Substitutions in a minibinder against a Bacteroides HEPN domain protein

An arginine flanked by a glutamate and a phenylalanine marks the binding site on the target, an Apea-like HEPN domain-containing protein from Bacteroides. Polar loops lie to one side of it, and a largely helical, hydrophobic surface lies to the other. The binder is an 89-residue minibinder that meets this site with its second and third helices. All structures and binding outcomes described here are computed, not measured.

Target sequence: MCNTMQWINRKFSANLTAEAYNILADFLLLWNLFEDRLFENNFTIEKAEHYVNDYIGRFNPDVCNRVFKYFKKRYTDIELGTVSYPLLFEKLNFRANDRKGFVQNMLATESPSLGNKILASIIIIFRYRNNLFHGLKDVTQINDQQSNFVTANKMLRMFIETNIP

Starting binder sequence: SEEDEELQKLFKEMLKFLKEQFKLMKYLVKNGELTPEELRRYMSNFENGMLLLFFFFGQYATEEDMEEFFDLMEEYAKFDDEIEDELDN

Modelled complex:
């Protein structure tokens, strides 16, 4: 595992720390486990919405609230009661069916329901997974996203735990 | 080392498997043999496999194999864009 990190750093002139690499490796494994156990290897936002609605009582609100607060802080600017979305939000690269407007609305809402916080959060994490795949040629920017994947991993572990007997 | 050579061969064989899966996926789509859900499952599994191959086995790839890996990613990205347009219809 450290050998892979050292190779990536050398080959792509990157500076991944061991910590950043391990967090990313955890994300890849957690996403695979999450998708396999909960969604039969076919994640969709609609399936995630139904899952959250059906199992809302199994989610730890403190974890979910902390994750949502991280994304709200990262992806909104509030000035004079007006919410705007920094360039960082556009870098999520939402596709037509990724419910961009829903995520924007939930991030701007003062007190969304717990289910909506969870759904908005997992949609953002889905964008992280897809952006990682399309951005492999530019691995040098992964260190700047370490806290993103720390946060994502907390939510993915939460989802997986809701499905353990 | 002997172990490194075996892992280099493993990377090449795993990449070949992913290339064959992509070819099969394109064939099935062209012939109308996948539901949208089945197609999305194939696409998700392919993408997950590519990510795992890169991050866990990339150090064993030759320069040529890594070029082929990124060529495959580019071909898939074009396919993904085309499918997104069709699935939205």
């Amino acid at each position: 595992m450290c050998n892979t990190m050292q190779w990536i750093n050398r080959k792509f002139s990157a500076n991944l720390t061991a910590e950043a690499y391990n967090i990313l490796a955890d994300f890849l494994l957690l996403w695979n486990l999450f998708e396999d156990r909960l969604f039969e290897n076919n994640f969709t936002i609609e399936k995630a919405e139904h899952y959250v609605n059906d199992y809302i009582g199994r989610f730890n609100p403190d974890v979910c609230n902390r994750v949502f607060k991280y994304f709200k802080k990262r992806y909104t600017d509030i000035e004079l009661g007006t919410v705007s979305y920094p360039l960082l939000f556009e870098k999520l690269n939402f596709r037509a069916n990724d419910r961009k407007g829903f995520v924007q609305n939930m991030l701007a809402t003062e007190s969304p329901s717990l289910g909506n916080k969870i759904l908005a959060s997992i949609i953002i994490i889905f964008r992280y997974r897809n952006n990682l795949f399309h951005g492999l040629k530019d691995v040098t920017q992964i260190n700047d996203q370490q806290s993103n994947f720390v946060t994502a991993n907390k939510m993915l572990r939460m989802f997986i735990e809701t499905n353990i007997p | 080392s002997e172990e490194d050579e075996e892992l280099q061969k493993l990377f090449k064989e795993m990449l070949k498997f992913l290339k064959e899966q992509f070819k099969l996926m394109k064939y099935l789509v062209k012939n109308g043999e996948l539901t949208p859900e089945e197609l999305r499952r194939y696409m998700s599994n392919f993408e997950n496999g590519m990510l795992l191959l890169f991050f866990f086995f990339g150090q064993y790839a030759t320069e040529e194999d890594m070029e082929e890996f990124f060529d495959l990613m580019e071909e898939y990205a074009k396919f993904d864009d085309e499918i997104e347009d069709e699935l939205d219809n």

Each round applies one or more substitutions to the parent, meaning the best design so far, and is judged against it.

Round 1. E84L+D88E alters the binder's C-terminal end, where Glu84 forms a salt bridge with target Arg95 and Asp88 hydrogen-bonds to target Asn97. The pair is predicted to be harmless but brings no gain, so the parent stays. Leu84 still rests against Arg95, while Glu88 keeps the hydrogen bond and also reaches target Ala96. The lost salt bridge probably matters little at this edge of the interface, unless the second substitution compensates for it.

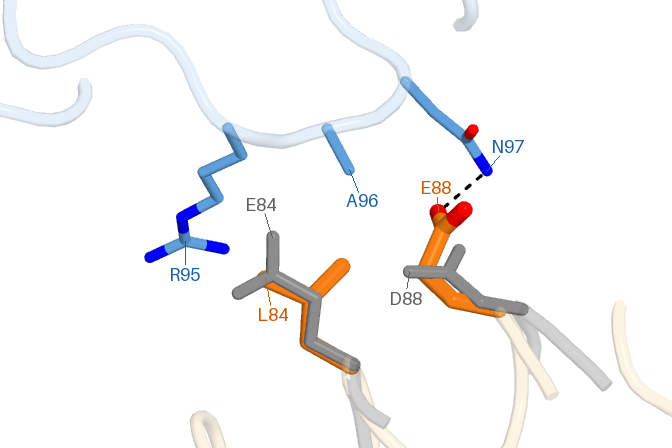
E84L+D88E beside target Arg95, Ala96 and Asn97, with old side chains in gray, new ones in orange and target residues in blue. These views use one predicted model apiece and draw its polar contacts as dashes; the text goes by what most predictions agree on, which may be fewer bonds.

Round 2. L51M replaces a helix 2 leucine that sits among target Leu28, Leu132, Phe133 and Leu136. Predicted affinity rises sharply, and this design becomes the parent. Met51 keeps the first three neighbors and trades Leu136 for target Arg129, the site's central arginine. Its longer, unbranched side chain probably fits this hydrophobic recess more closely. The gain comes even though binder Asn48 loses a hydrogen bond to target Asn32 and binder Glu74 loses a salt bridge to target Lys137.

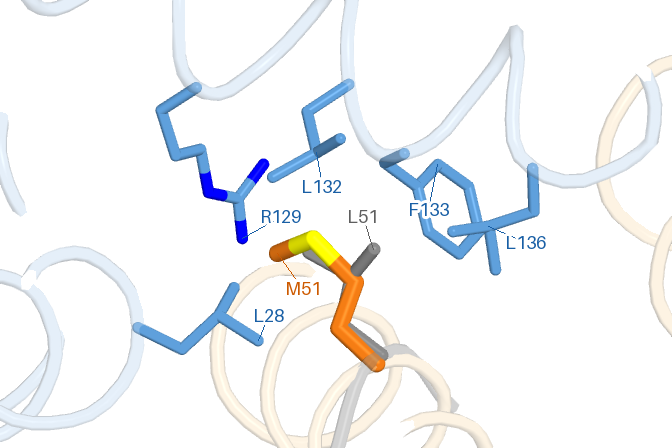
L51M among target Leu28, Arg129, Leu132, Phe133 and Leu136.

Round 3. E74S+D88Y changes Glu74 in helix 3, now without a lasting target partner, and the loop residue Asp88, which hydrogen-bonds to target Asn97. The design comes out far behind in the prediction and is dropped. Tyr88 leans on Asn97 without the hydrogen bond, and Ser74 stays clear of the target. Farther away, binder Phe54 leaves target Trp7 and Phe12. Disturbed aromatic packing may contribute, though neither substitution can be singled out.

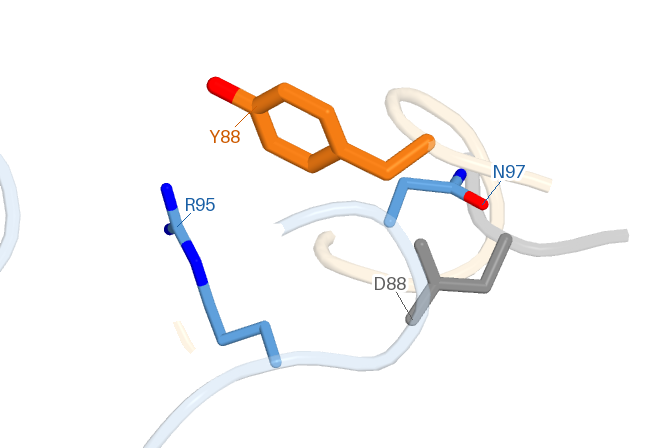
D88Y near target Arg95 and Asn97, with the old binder laid onto the new pose.

Round 4. E47R+D80G+D88N replaces three acidic binder residues. Glu47 in helix 2 pairs with target Arg129 and lies against Phe133, Asp80 in helix 3 pairs with target Arg95, and Asp88 hydrogen-bonds to target Asn97. The combination is predicted to be very harmful, and the parent is retained. No reliable binding arrangement emerges, so there are no new contacts to read. Removing negative charge and adding an arginine opposite two target arginines plausibly turns attraction into repulsion.

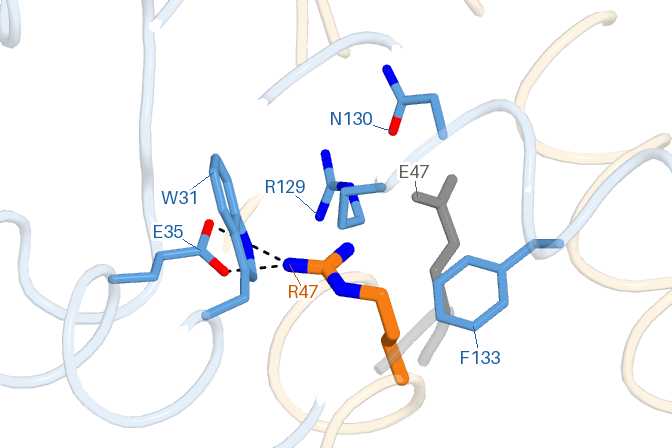
E47R with target Trp31, Glu35, Arg129, Asn130 and Phe133.

Round 5. F57V shrinks a helix 2 phenylalanine that has no persistent contact with the target. Predicted affinity falls steeply, and Phe57 is kept. Val57 does not engage the target either, so the contacts do not explain the result. One possibility is that the large ring supports the binder's own fold, while valine fills less space and is less comfortable in a helix.

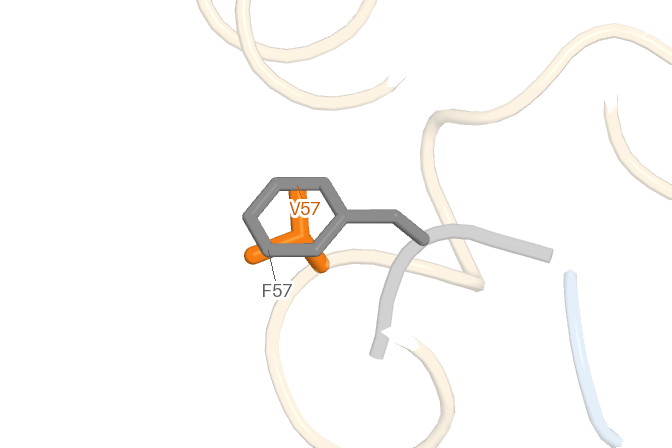
F57V, with no target residue close enough to be drawn.

Round 6. F56L+Q59G+E63D spans the end of helix 2 and the start of helix 3. Binder Phe56 touches target Ala25 and Leu29, Gln59 lies against target Asn3, Thr4 and Trp7 with a hydrogen bond to Thr4, and Glu63 pairs with target Lys11. This design comes out ahead in the prediction, and all three substitutions carry forward. Leu56 makes a backbone hydrogen bond with Thr4, Gly59 does so with Asn3 and Thr4, and Asp63 preserves the salt bridge. Binder Phe55 also reaches target Ile142, and binder Tyr60 meets Asn3. Smaller side chains may let the helix end settle against the target's N-terminus, but the credit belongs to the set.

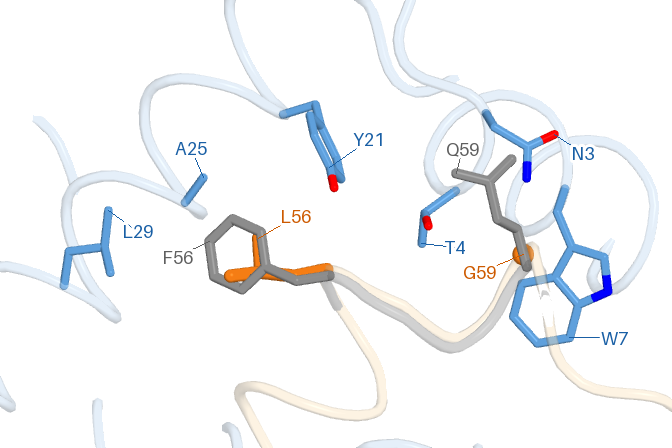
F56L+Q59G near target Asn3, Thr4, Trp7, Tyr21, Ala25 and Leu29.

Round 7. K23E+D80E reverses the charge of Lys23 in helix 1, which has no regular target contact, and lengthens Asp80, the partner of target Arg95. The pair is predicted to be helpful and gives the new parent. Glu80 leaves Arg95 to rest on target His134 and hydrogen-bond with it, a reach that the extra methylene probably allows. Glu23 remains off the interface, although an effect through overall charge or the binder's fold cannot be excluded.

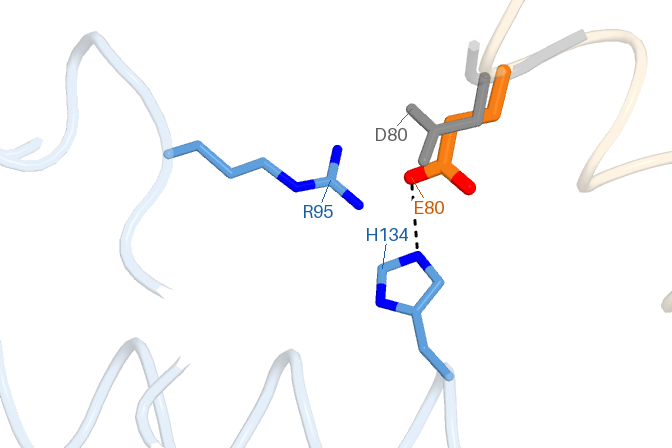
D80E with target Arg95 and His134.

Round 8. R41I+G59L+E80R affects three separate patches. Binder Arg41 in helix 2 hydrogen-bonds to the backbone of target Glu40 and lies along target Asn41 and Asn42. Binder Gly59 has its backbone bonds to target Asn3 and Thr4, and Glu80 holds target His134. Predicted affinity falls a long way, leaving the parent in place. Ile41 retains only Asn42, while Leu59 keeps the backbone bonds and adds packing against target Cys2 and Asn3. Arg80 loses His134 and sits near target Arg95 and Arg129, making charge repulsion a likely contributor.

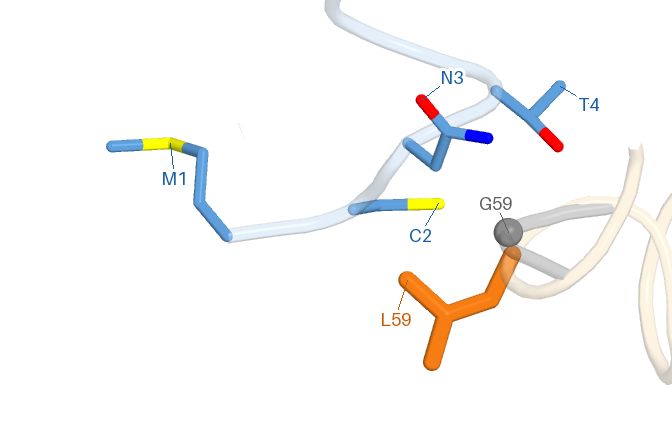
G59L beside target Met1, Cys2, Asn3 and Thr4, with the old binder laid onto the new pose.

Round 9. E47L+Y60E+E80A replaces the binder's Glu47, salt-bridged to target Arg129, along with Tyr60, which rests on target Asn3, and Glu80, bonded to target His134. In the prediction it comes out far behind, and it is set aside. Leu47 still touches target Arg129 and Phe133 but cannot form a salt bridge, and Ala80 loses its hold on the target. A new hydrogen bond from Glu60 to Asn3 apparently does not make up for the two missing carboxylates.

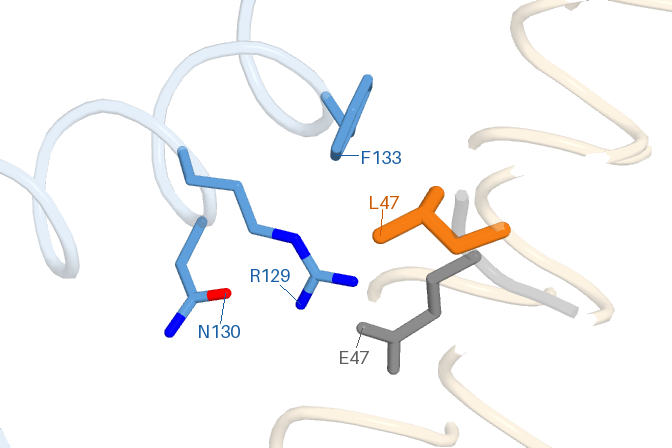
E47L against target Arg129, Asn130 and Phe133.

Round 10. L56K puts a charge at binder Leu56, whose target contact is a backbone hydrogen bond with Thr4. It is predicted to be harmful, so leucine stays. Lys56 keeps that bond, and binder Asn48 even regains its hydrogen bond to target Asn32, so no lost contact accounts for the result. Lysine may be poorly suited to the nearby nonpolar surface of target Ala25 and Leu29.

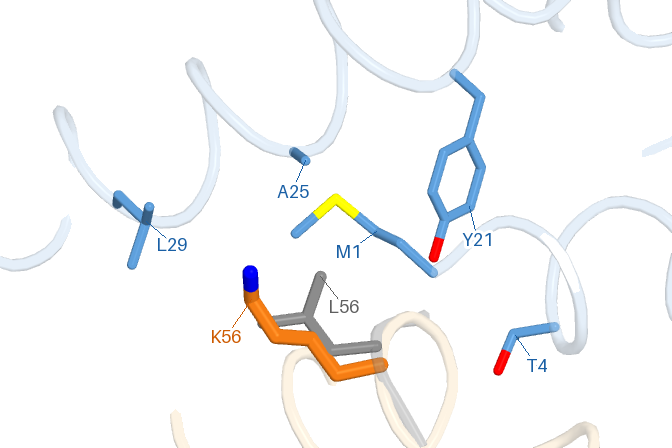
L56K near target Met1, Thr4, Tyr21, Ala25 and Leu29.

Round 11. E47Y+L56A+E80Q changes the binder residues that bond to target Arg129, Thr4 and His134, respectively. Predicted affinity falls, and none of the three is kept. Tyr47 lies against target Leu28, Arg129 and Phe133 and hydrogen-bonds to the Arg129 backbone. Ala56 disengages, and Gln80 turns to target Asn130. The binder also shifts, breaking the salt bridge from its Glu37 to target Lys47. The added aromatic packing seems a poor exchange for the lost charge pairs.

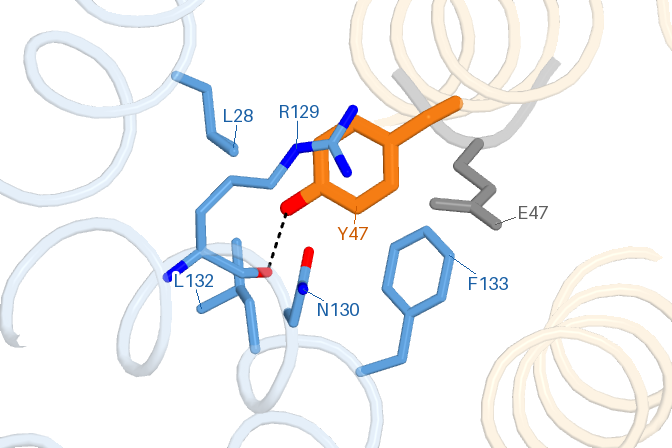
E47Y among target Leu28, Arg129, Asn130, Leu132 and Phe133.

Round 12. E47Q+G58D+E80D neutralizes the partner of target Arg129, adds a side chain at binder Gly58, which only grazes target Thr4 and Trp7, and shortens the partner of target His134. The set is predicted to be strongly harmful and is discarded. Gln47 hydrogen-bonds to Arg129, Asp58 to Thr4 and Asp80 to His134, but the binder moves and its Glu37 loses target Asn42 and Lys47. The missing charge at position 47 and crowding at position 58 are both plausible causes.

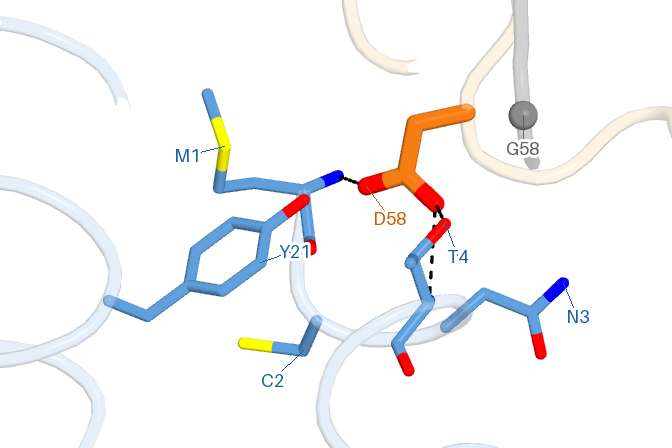
G58D near target Met1, Cys2, Asn3, Thr4 and Tyr21, with the old binder laid onto the new pose.

Round 13. M51I+F57S exchanges binder Met51, nestled among target Leu28, Arg129, Leu132 and Phe133, and binder Phe57, which just brushes target Thr4. The variant comes out far behind the parent in the prediction and goes no further. Ile51 reaches only Leu28 and Phe133, consistent with a branched side chain fitting less well, while Ser57 remains marginal to the interface. Since shrinking Phe57 alone is costly in round 5, either substitution could drive the loss.

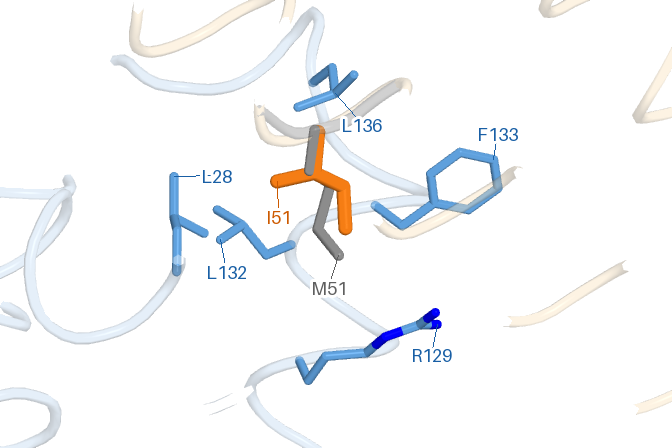
M51I with target Leu28, Arg129, Leu132, Phe133 and Leu136.

Round 14. S44D replaces a helix 2 serine that hydrogen-bonds to target Glu35. Predicted affinity falls sharply, and the serine is retained. Asp44 has a backbone hydrogen bond with target Arg129 but no longer bonds to Glu35. The likely reason is that a hydroxyl can donate a hydrogen bond to that carboxylate, whereas a second carboxylate repels it.

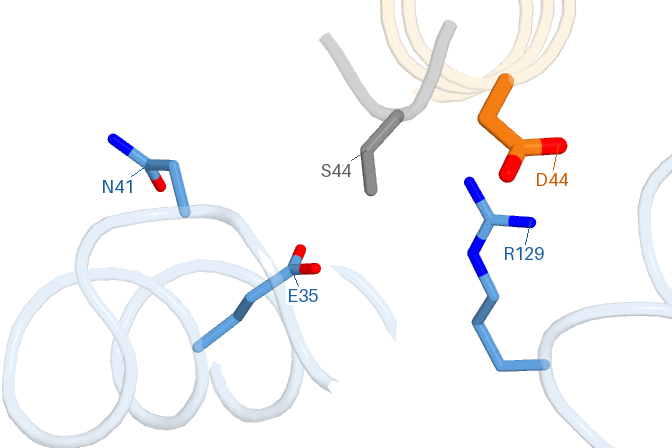
S44D beside target Glu35, Asn41 and Arg129.

Round 15. R41K swaps binder Arg41, which bonds to the backbone of target Glu40, lies along target Asn41 and Asn42, and sits near the like charge of target Lys47. Predicted affinity is essentially unchanged, and the parent keeps its arginine. Lys41 preserves contact with both asparagines but loses the hydrogen bond and the close approach to Lys47. These two effects may cancel, or both may be small.

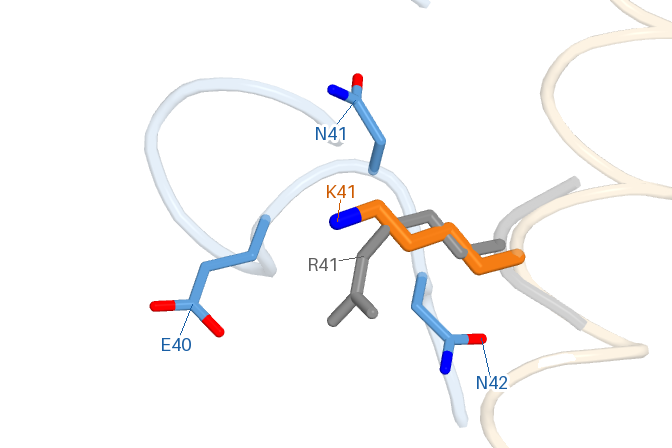
R41K along target Glu40, Asn41 and Asn42.

Round 16. L56M+G59V changes binder Leu56 and Gly59, which make backbone hydrogen bonds with the target's N-terminal segment at Asn3 and Thr4. The design comes out behind in the prediction and is not adopted. Met56 touches target Ala25 and Leu29, and Val59 touches target Asn3, Thr4 and Trp7. The backbone bonds disappear, as do the contacts of binder Phe55 with target Ile142 and binder Tyr60 with Asn3. This resembles the arrangement before round 6, suggesting that these side chains keep the helix end from seating closely.

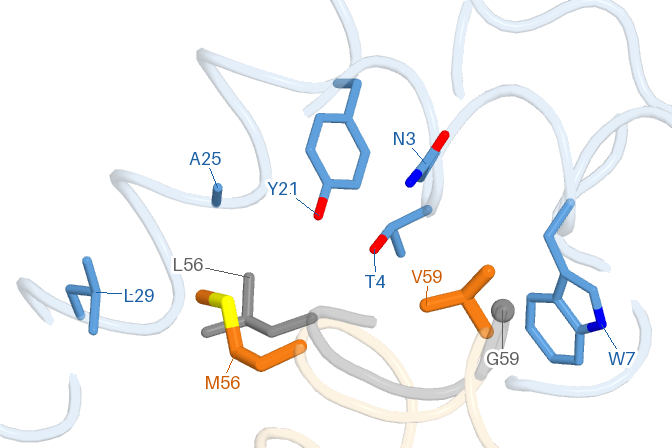
L56M+G59V near target Asn3, Thr4, Trp7, Tyr21, Ala25 and Leu29.

The best design overall is the parent established in round 7, carrying K23E+L51M+F56L+Q59G+E63D+D80E. It comes out far ahead of the starting design in the prediction, and its interface is modelled with confidence.

Final binder sequence: SEEDEELQKLFKEMLKFLKEQFELMKYLVKNGELTPEELRRYMSNFENGMMLLFFLFGGYATDEDMEEFFDLMEEYAKFEDEIEDELDN

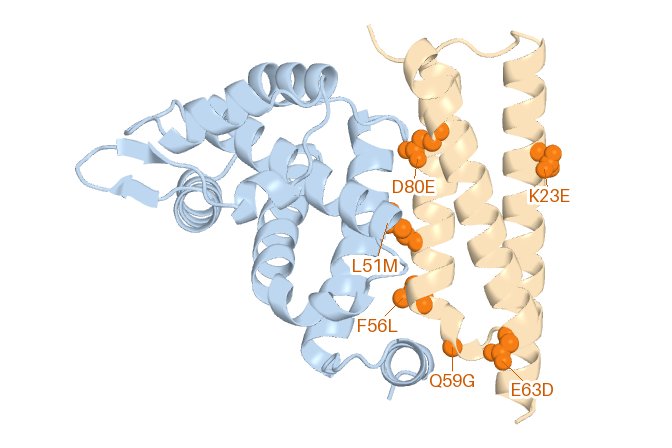
The whole final complex, with the target in pale blue, the binder in pale orange and side chains that differ from the start as orange spheres.

Against this target, the predictions favor a helix with a hydrophobic center and a precisely matched polar flank. The clearest single gain is methionine at binder position 51, reaching target Leu28, Arg129, Leu132 and Phe133. Binder Phe54 and Phe55 cover the adjoining hydrophobic surface, supported by Met66, Phe69, Phe70, Met73 and Tyr76, although no round varies these residues.

On the polar flank, the favored binder has a small hydrogen-bond donor, Ser44, facing target Glu35, and its Asn48 bridges target Glu35 and Arg129. Glutamates at binder positions 47 and 80 meet target Arg129 and His134. Every design that replaces either glutamate ranks lower, though always with other substitutions present. Binder position 41 accepts arginine or lysine. Near the target's N-terminus, the predictions prefer binder Leu56, Gly58 and Gly59, a combination that leaves room for backbone hydrogen bonds.

The predictions argue against an aspartate at binder position 44, a lysine at 56, and a small residue in place of Phe57, even though that ring hardly meets the target. On the weaker evidence of combined substitutions, they also disfavor positive charge at 47 or 80 and added bulk at 58 or 59.